Scientist: A loop phenylalanine, surrounded by nanobody side chains, stands out in this site on the secretion system C-terminal sorting domain-containing protein from Chryseobacterium.

The target is: MNKKLSICAVVLGIQISAQCNSLTLPYTEDFESVTTPALPACTTIQNAGTGSNWVTRQGAFTGIDSKALTYRYDSSNDANAWFFTPGLNLTGGVEYKLTYTYSGSGFEEKLKIAYGTSNSSTSMTNQLADYPDIIDEEAHTESVTFTPSATGVYYMGFNCYSVADQFFLQVDDINVIASQLSTSEVMNRNNAVKIYPNPFVDMIHINKVEDVRSVSVTDISGKLLKTVDKPSTELYLKELGPGLYMLKLEMKDGSQKVIKIIKN

The starting nanobody is: EVQLVESGGGLVQPGRSLTLSCAASGFTGPPDYMGWYRQAPGKQRELVAAISSRNTSYADSVKGRFTISRDNAKNSIYLQMNSLRPEDTALYYCAAFRFPDDKFYWGQGTQVTVSS

A model of the two together, with the target as the first chain:
Amino acid sequence: MNKKLSICAVVLGIQISAQCNSLTLPYTEDFESVTTPALPACTTIQNAGTGSNWVTRQGAFTGIDSKALTYRYDSSNDANAWFFTPGLNLTGGVEYKLTYTYSGSGFEEKLKIAYGTSNSSTSMTNQLADYPDIIDEEAHTESVTFTPSATGVYYMGFNCYSVADQFFLQVDDINVIASQLSTSEVMNRNNAVKIYPNPFVDMIHINKVEDVRSVSVTDISGKLLKTVDKPSTELYLKELGPGLYMLKLEMKDGSQKVIKIIKN
Amino acid sequence: EVQLVESGGGLVQPGRSLTLSCAASGFTGPPDYMGWYRQAPGKQRELVAAISSRNTSYADSVKGRFTISRDNAKNSIYLQMNSLRPEDTALYYCAAFRFPDDKFYWGQGTQVTVSS
């Protein structure tokens, strides 16, 4: 009995059992590493209504230009769709900060954010934010703090609850850290600048390029390959061979951002 | 082949009106969403007006001056632009989305220039 169950469990679980362990902070999810419409590993969704559900999708018609968590409207049915982060290891009594970016498409979208102890809508008893009237098409970066009462595993939940027949709601750049890190450095790094596509073929877009003083590209050994002062929104990298590179952005505020990029 | 063809752009004086048209062709069924976007030099593309099955939306900067309408028989949308301002100068794009295709479609754009 035990040997058969052990063998079956090992064989059946070899490829999947380790992927959904709870994570130690920091947690960052920018959705750039997925192939749309797939969700990142160990994230989950739950449709608690009769409308559409969350997928990943390239930005368009919203203030987000990159891959993002996306609710596409249902013409007849109200939304009640939940997205859950992986389980996050949190310490009771410690203050944490959740940061995210959201954008509608100019209709009327509704977004609610909560946390709980399981990846289920019924466990989302700790509401963090509620945006019942998202009527513009601008990206909004927001932060909320929370302090869990007990040490354990927690899930952040994002709920689209728009009425029928609106359009897109997108969420991006999800980050969870302990609040005692430098808030101004974290806000500047997480909320300002994003690059896409990744992987890229010949060219990378830089959103909010007005915040960037210069860009440099290195290989994995740290060898400098290219520097561009006062970059435009398009960075041409056709001369690089396929492979892994590091993109370093020198921000106008004096901070730096380092991003792993993959050339096909 | 899917095509979105804008027309009606041009040079106009402030305070005047223009009507933009966008004809959609090549879809296997009507688009679920159509809209007008604009991009001024050095700026990001922004929503101007959009229309779904029963809803419309307008950017705050054009509310009361611009009106989007749809002719489902012609698979076309229109943008009536009244009381034009120099700030409305931009390349105006038609966009469409159709659920079965799960894809955004864009036109080539039509230039609107508002100057004295």

Colleague: That is target F61, numbering each chain sequentially rather than by an antibody scheme. The structures are modeled, so every binding effect is a prediction, not a measurement.

Scientist: What does F104V do in the binder's CDR3?

Colleague: It is superior by the score and becomes the incumbent. Phenylalanine lies against target R57, A60, F61, F167 and F168; valine keeps only F61, while binder F97 gains target Y73. Perhaps the smaller side chain lets its neighbors settle better.

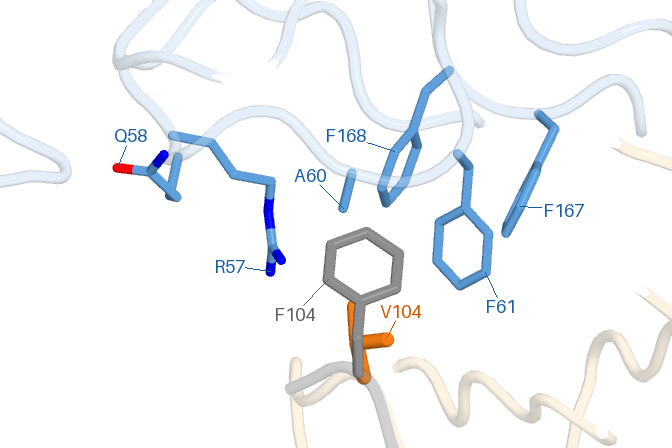
F104V near target R57, F61 and F168, with the old side chain gray, the new orange and target residues blue. These views use one predicted model apiece and draw its polar contacts as dashes; only those that persist from model to model count as bonds in the text.

Scientist: And D32K, in CDR1?

Colleague: That variant is far inferior. The aspartate rests against target Y73, and with lysine the binder has no reliable placement. Added length or reversed charge could be responsible.

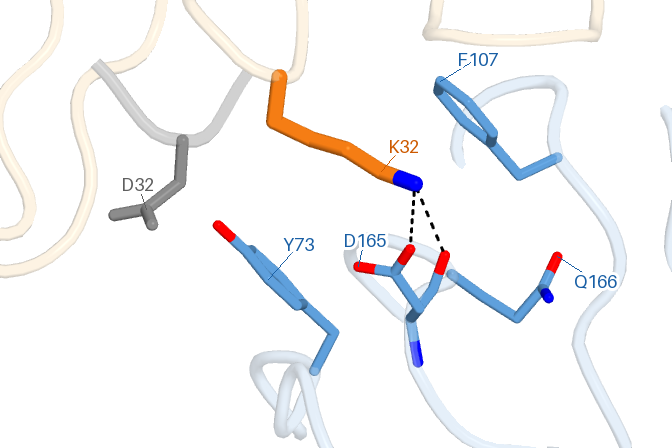
D32K near target Y73, F107 and D165.

Scientist: Suppose S52V and S53D in CDR2 come with V104P.

Colleague: The combination is superior by the score, and all three carry forward. V52 extends from target F107 to Y73 and F167, and P104 touches target A60 as well as F61. D53 gives up serine's hydrogen bond to target D165 and puts like charges together. Added nonpolar contact may outweigh that repulsion, but no replacement is isolated.

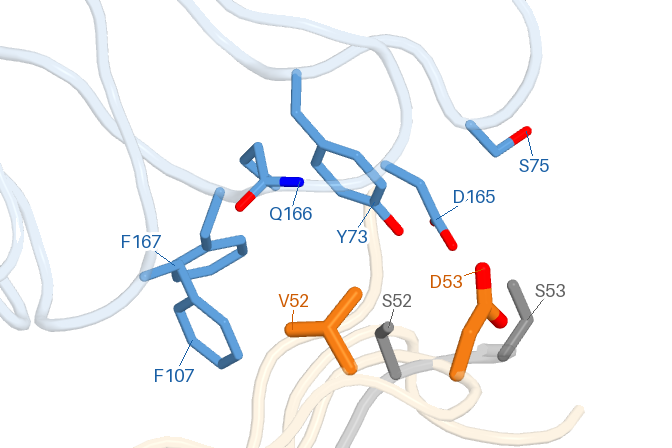
S52V and S53D beside target Y73, F107, D165 and F167.

Scientist: How about V52T and T56F in CDR2, with D102R in CDR3?

Colleague: Far inferior to the incumbent. T52 keeps valine's aromatic neighbors and hydrogen-bonds to target D165, while binder position 56 only grazes target F107 either way. R102 loses the salt bridge to target R57, a plausible cost, though the replacements come together.

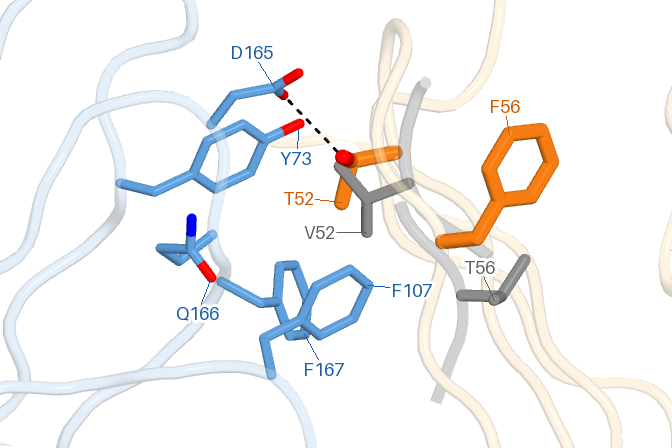
V52T and T56F with target Y73, F107 and D165.

Scientist: What about A50Y in CDR2 with F99Y in CDR3?

Colleague: By the score, the pair is far inferior. In the incumbent, A50 sits against target F107, and F99 against target R72, Y73 and F168. The variant yields no trustworthy complex, so crowding by a ring in alanine's place is only a guess.

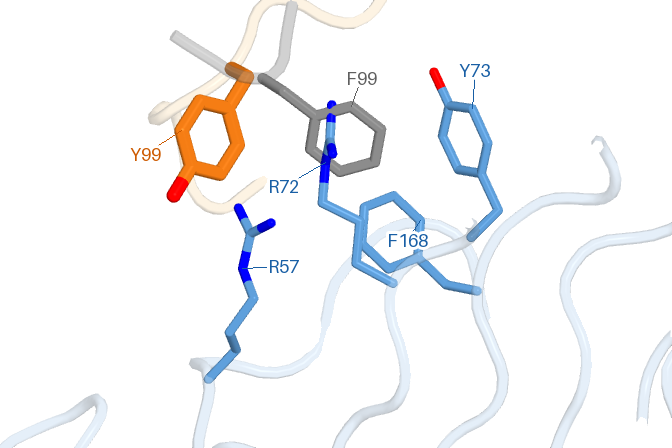
F99Y among target R57, R72, Y73 and F168.

Scientist: And D102N alone?

Colleague: It is inferior by a wide margin. Asparagine has nearly aspartate's shape but no charge; it loses the salt bridge to target R57 and merely brushes target K260. Together with the arginine variant, this suggests that the negative charge matters here.

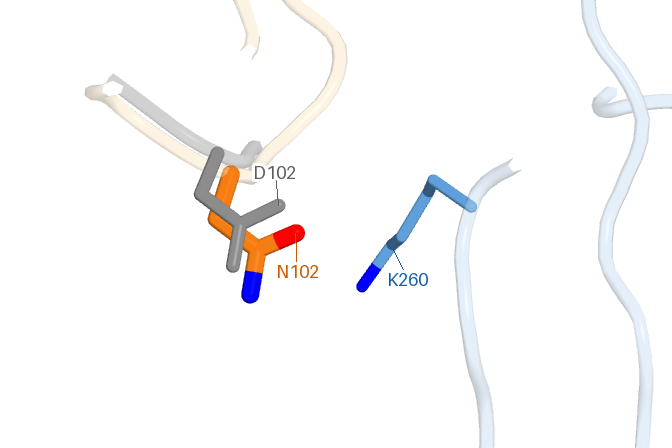
D102N near target K260, with the old binder laid onto the new pose.

Scientist: Where do D53Y and N55Y in CDR2 stand?

Colleague: They are far inferior. Y53 removes the like-charge pairing with target D165 while still touching it. Y55 stays against target F107 but loses asparagine's hydrogen bond to the D165 backbone, and binder F99 leaves target Y73 and F168. Those losses may outweigh the electrostatic relief.

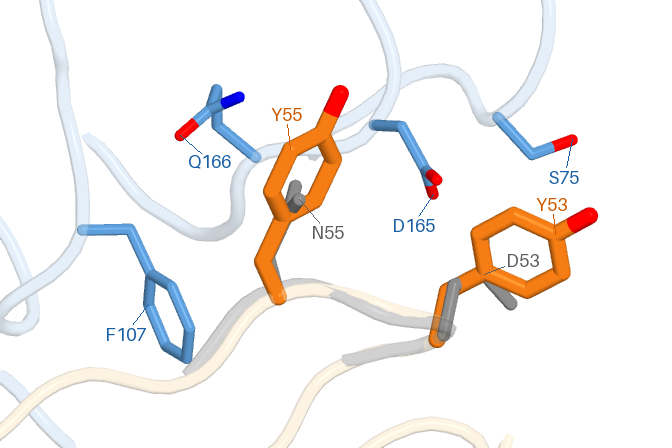
N55Y and D53Y beside target S75, F107 and D165.

Scientist: Take V52S with F97D and P104N in CDR3.

Colleague: That is about level by the score, so the incumbent stays. S52 trades aromatic contacts for a hydrogen bond to target D165. D97 leaves target F61 but forms salt bridges with target R57 and R72, and N104 hydrogen-bonds to that same R57. Binder Y33 also loses target F61. Polar gains seem to offset lost packing.

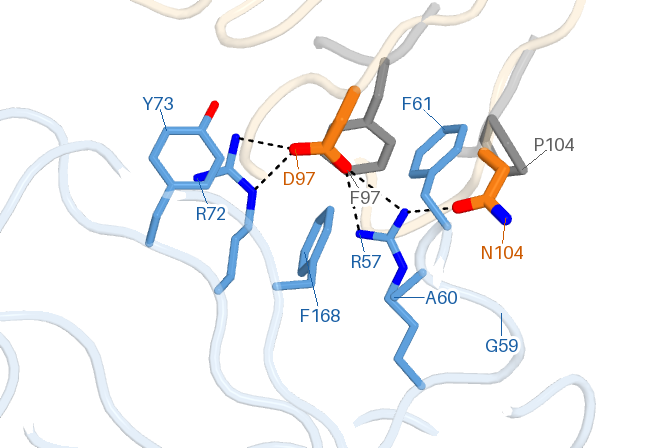
F97D and P104N with target R57, F61, R72 and F168.

Scientist: What comes of D32Y with F99Q?

Colleague: A far inferior variant, with no dependable binding geometry. The incumbent's D32 only skims target Y73, whereas its F99 lies against target R72, Y73 and F168. Losing that ring could hurt, as could bulk at position 32.

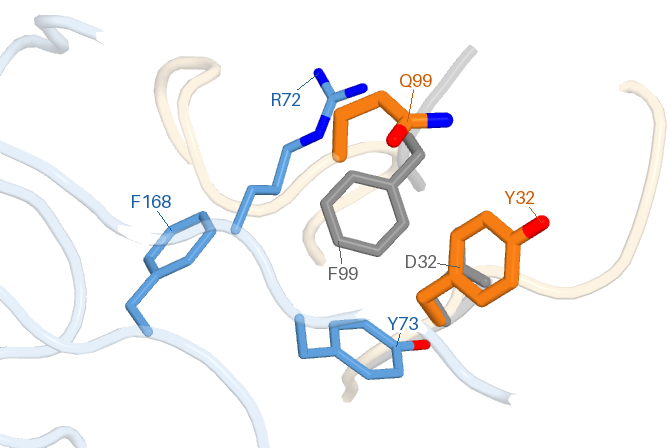
F99Q and D32Y, laid onto the incumbent's pose, near target R72, Y73 and F168.

Scientist: And D53E with F97S?

Colleague: Also far inferior, and the model cannot place it with confidence. Glutamate retains the negative charge that sits near target D165, while serine removes a ring touching target F61, F167 and F168. Unlike aspartate at 97, serine cannot compensate with salt bridges, which may matter.

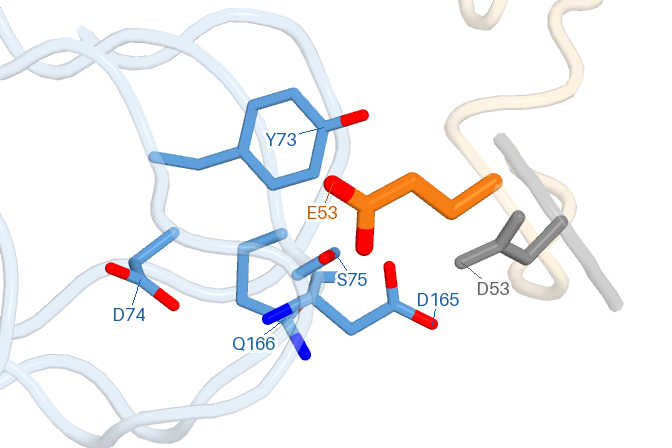
D53E, laid onto the incumbent's pose, near target Y73, S75 and D165.

Scientist: How does Y33W in CDR1 fare with N55W?

Colleague: The score rates it far inferior. Binder Y33 ordinarily meets target F61, F107 and F167, and binder N55 hydrogen-bonds to the backbone of target D165. Tryptophan may be too large at either position, but there is no credible complex to inspect.

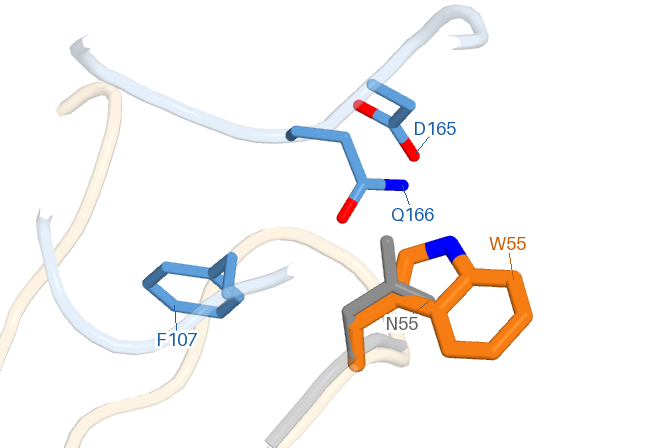
N55W, laid onto the incumbent's pose, beside target F107, D165 and Q166.

Scientist: What about V52S with D53Y?

Colleague: This pair is superior by the score and becomes the incumbent. S52 still touches target Y73 and F107, and adds hydrogen bonds to target D165 and the backbone at D165 and Q166. Y53 removes the like charge, lies against target Y73 and S75, and hydrogen-bonds through its own backbone to Y73 and D165. Binder D32, R54 and N55 gain backbone hydrogen bonds too. Since D53Y also appears in a far inferior variant, its value probably depends on its neighbors.

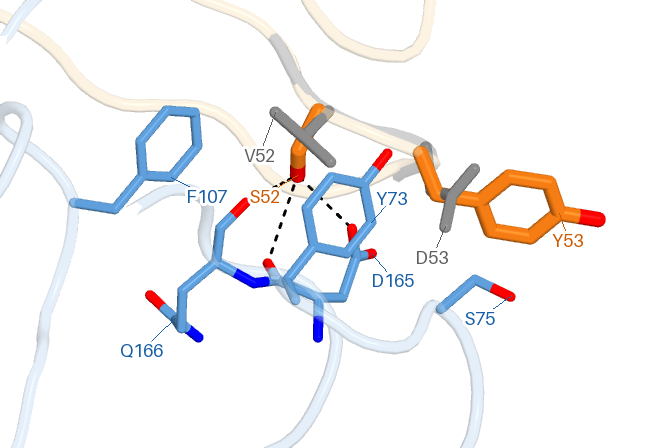
V52S and D53Y near target Y73, S75 and D165, with the old binder laid onto the new pose.

Scientist: Consider Y53F and S57P in CDR2, plus F97Y.

Colleague: Together they are far inferior. F53 hardly reaches target S75 and D165, and proline loses serine's hydrogen bond to the backbone of target G106. Y97 adds target R72 and Y73, but the binder shifts and its S52 loses the bond to the target's D165 backbone. The disturbed CDR2 network is the likely cost.

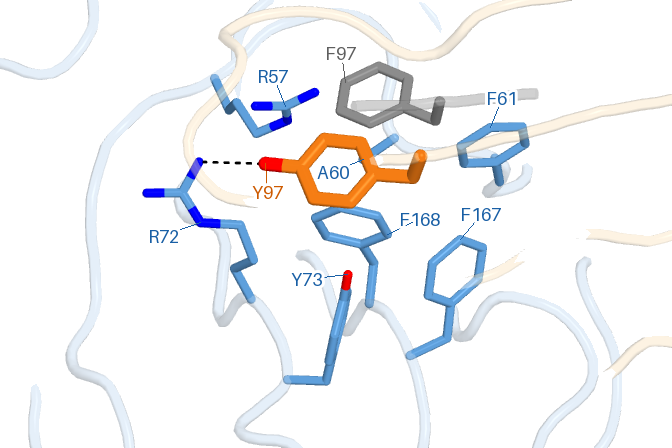
F97Y among target R57, F61, R72, Y73 and F168.

Scientist: And S52K with T56V?

Colleague: Inferior by the score. K52 keeps the bonds to the target backbone and forms a salt bridge with target D165, while position 56 remains peripheral. However, binder D32 and Y53 lose their backbone hydrogen bonds to target Y73, and Y53 leaves target S75. Lysine's length may displace its neighbors.

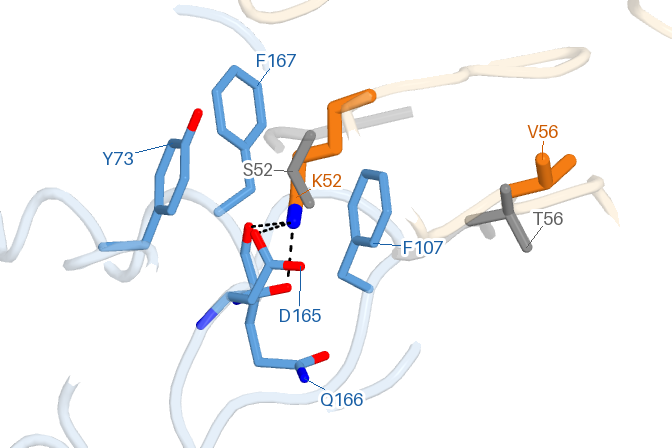
S52K and T56V with target Y73, F107, D165 and Q166.

Scientist: What happens with Y33R and S57K?

Colleague: The result is far inferior. R33 gains a salt bridge to target D165 but gives up target F61, and K57 loses the hydrogen bond to target G106. The binder shifts, and its S52 parts from target Y73 and F107. The new charge pair apparently cannot repay the lost fit.

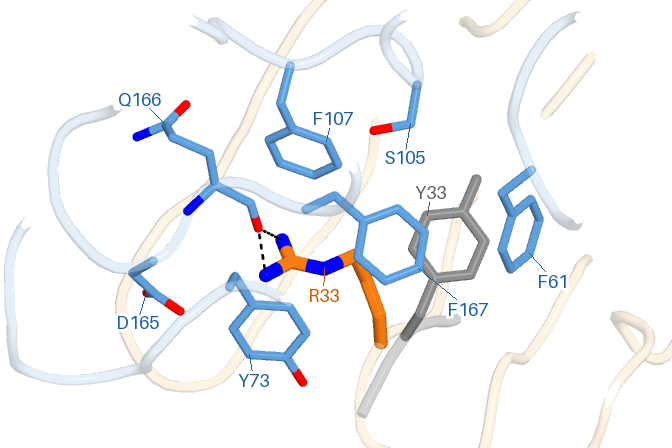
Y33R among target F61, Y73, F107 and D165.

Scientist: Which design ranks highest overall?

Colleague: The incumbent from V52S with D53Y, which differs from the start only by S53Y and F104P. It is far superior to the start by the score, with a confidently predicted interface.

Its sequence is: EVQLVESGGGLVQPGRSLTLSCAASGFTGPPDYMGWYRQAPGKQRELVAAISYRNTSYADSVKGRFTISRDNAKNSIYLQMNSLRPEDTALYYCAAFRFPDDKPYWGQGTQVTVSS

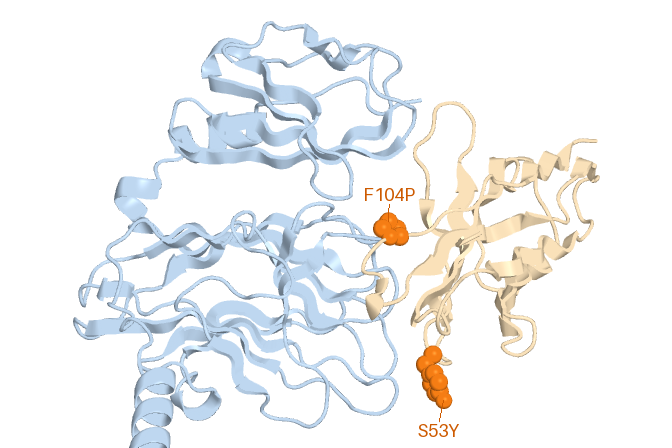
The final complex, with the target pale blue, the binder pale orange and the side chains at S53Y and F104P as orange spheres.

Scientist: So what does this target want from a binder?

Colleague: The predictions favor aromatic side chains at binder 33, 97 and 99 over the patch formed by target F61, F107, F167 and F168, although aspartate at 97 holds level in one combination. Framework Y37 and W106 also meet target F61, alongside a compact valine or proline at binder 104. Binder 102 should stay acidic, facing target R57.

In CDR2, they favor small A50 against target F107, Y53 against target Y73 and S75, and short polar residues at 52, 55 and 57 to hydrogen-bond with target D165, Q166 and G106. They disfavor lysine at binder 32 and losing the negative charge at 102. On evidence from combined replacements only, they also disfavor bulk at 50 or 55 and long basic side chains at 33, 52 or 57, even where a new salt bridge forms.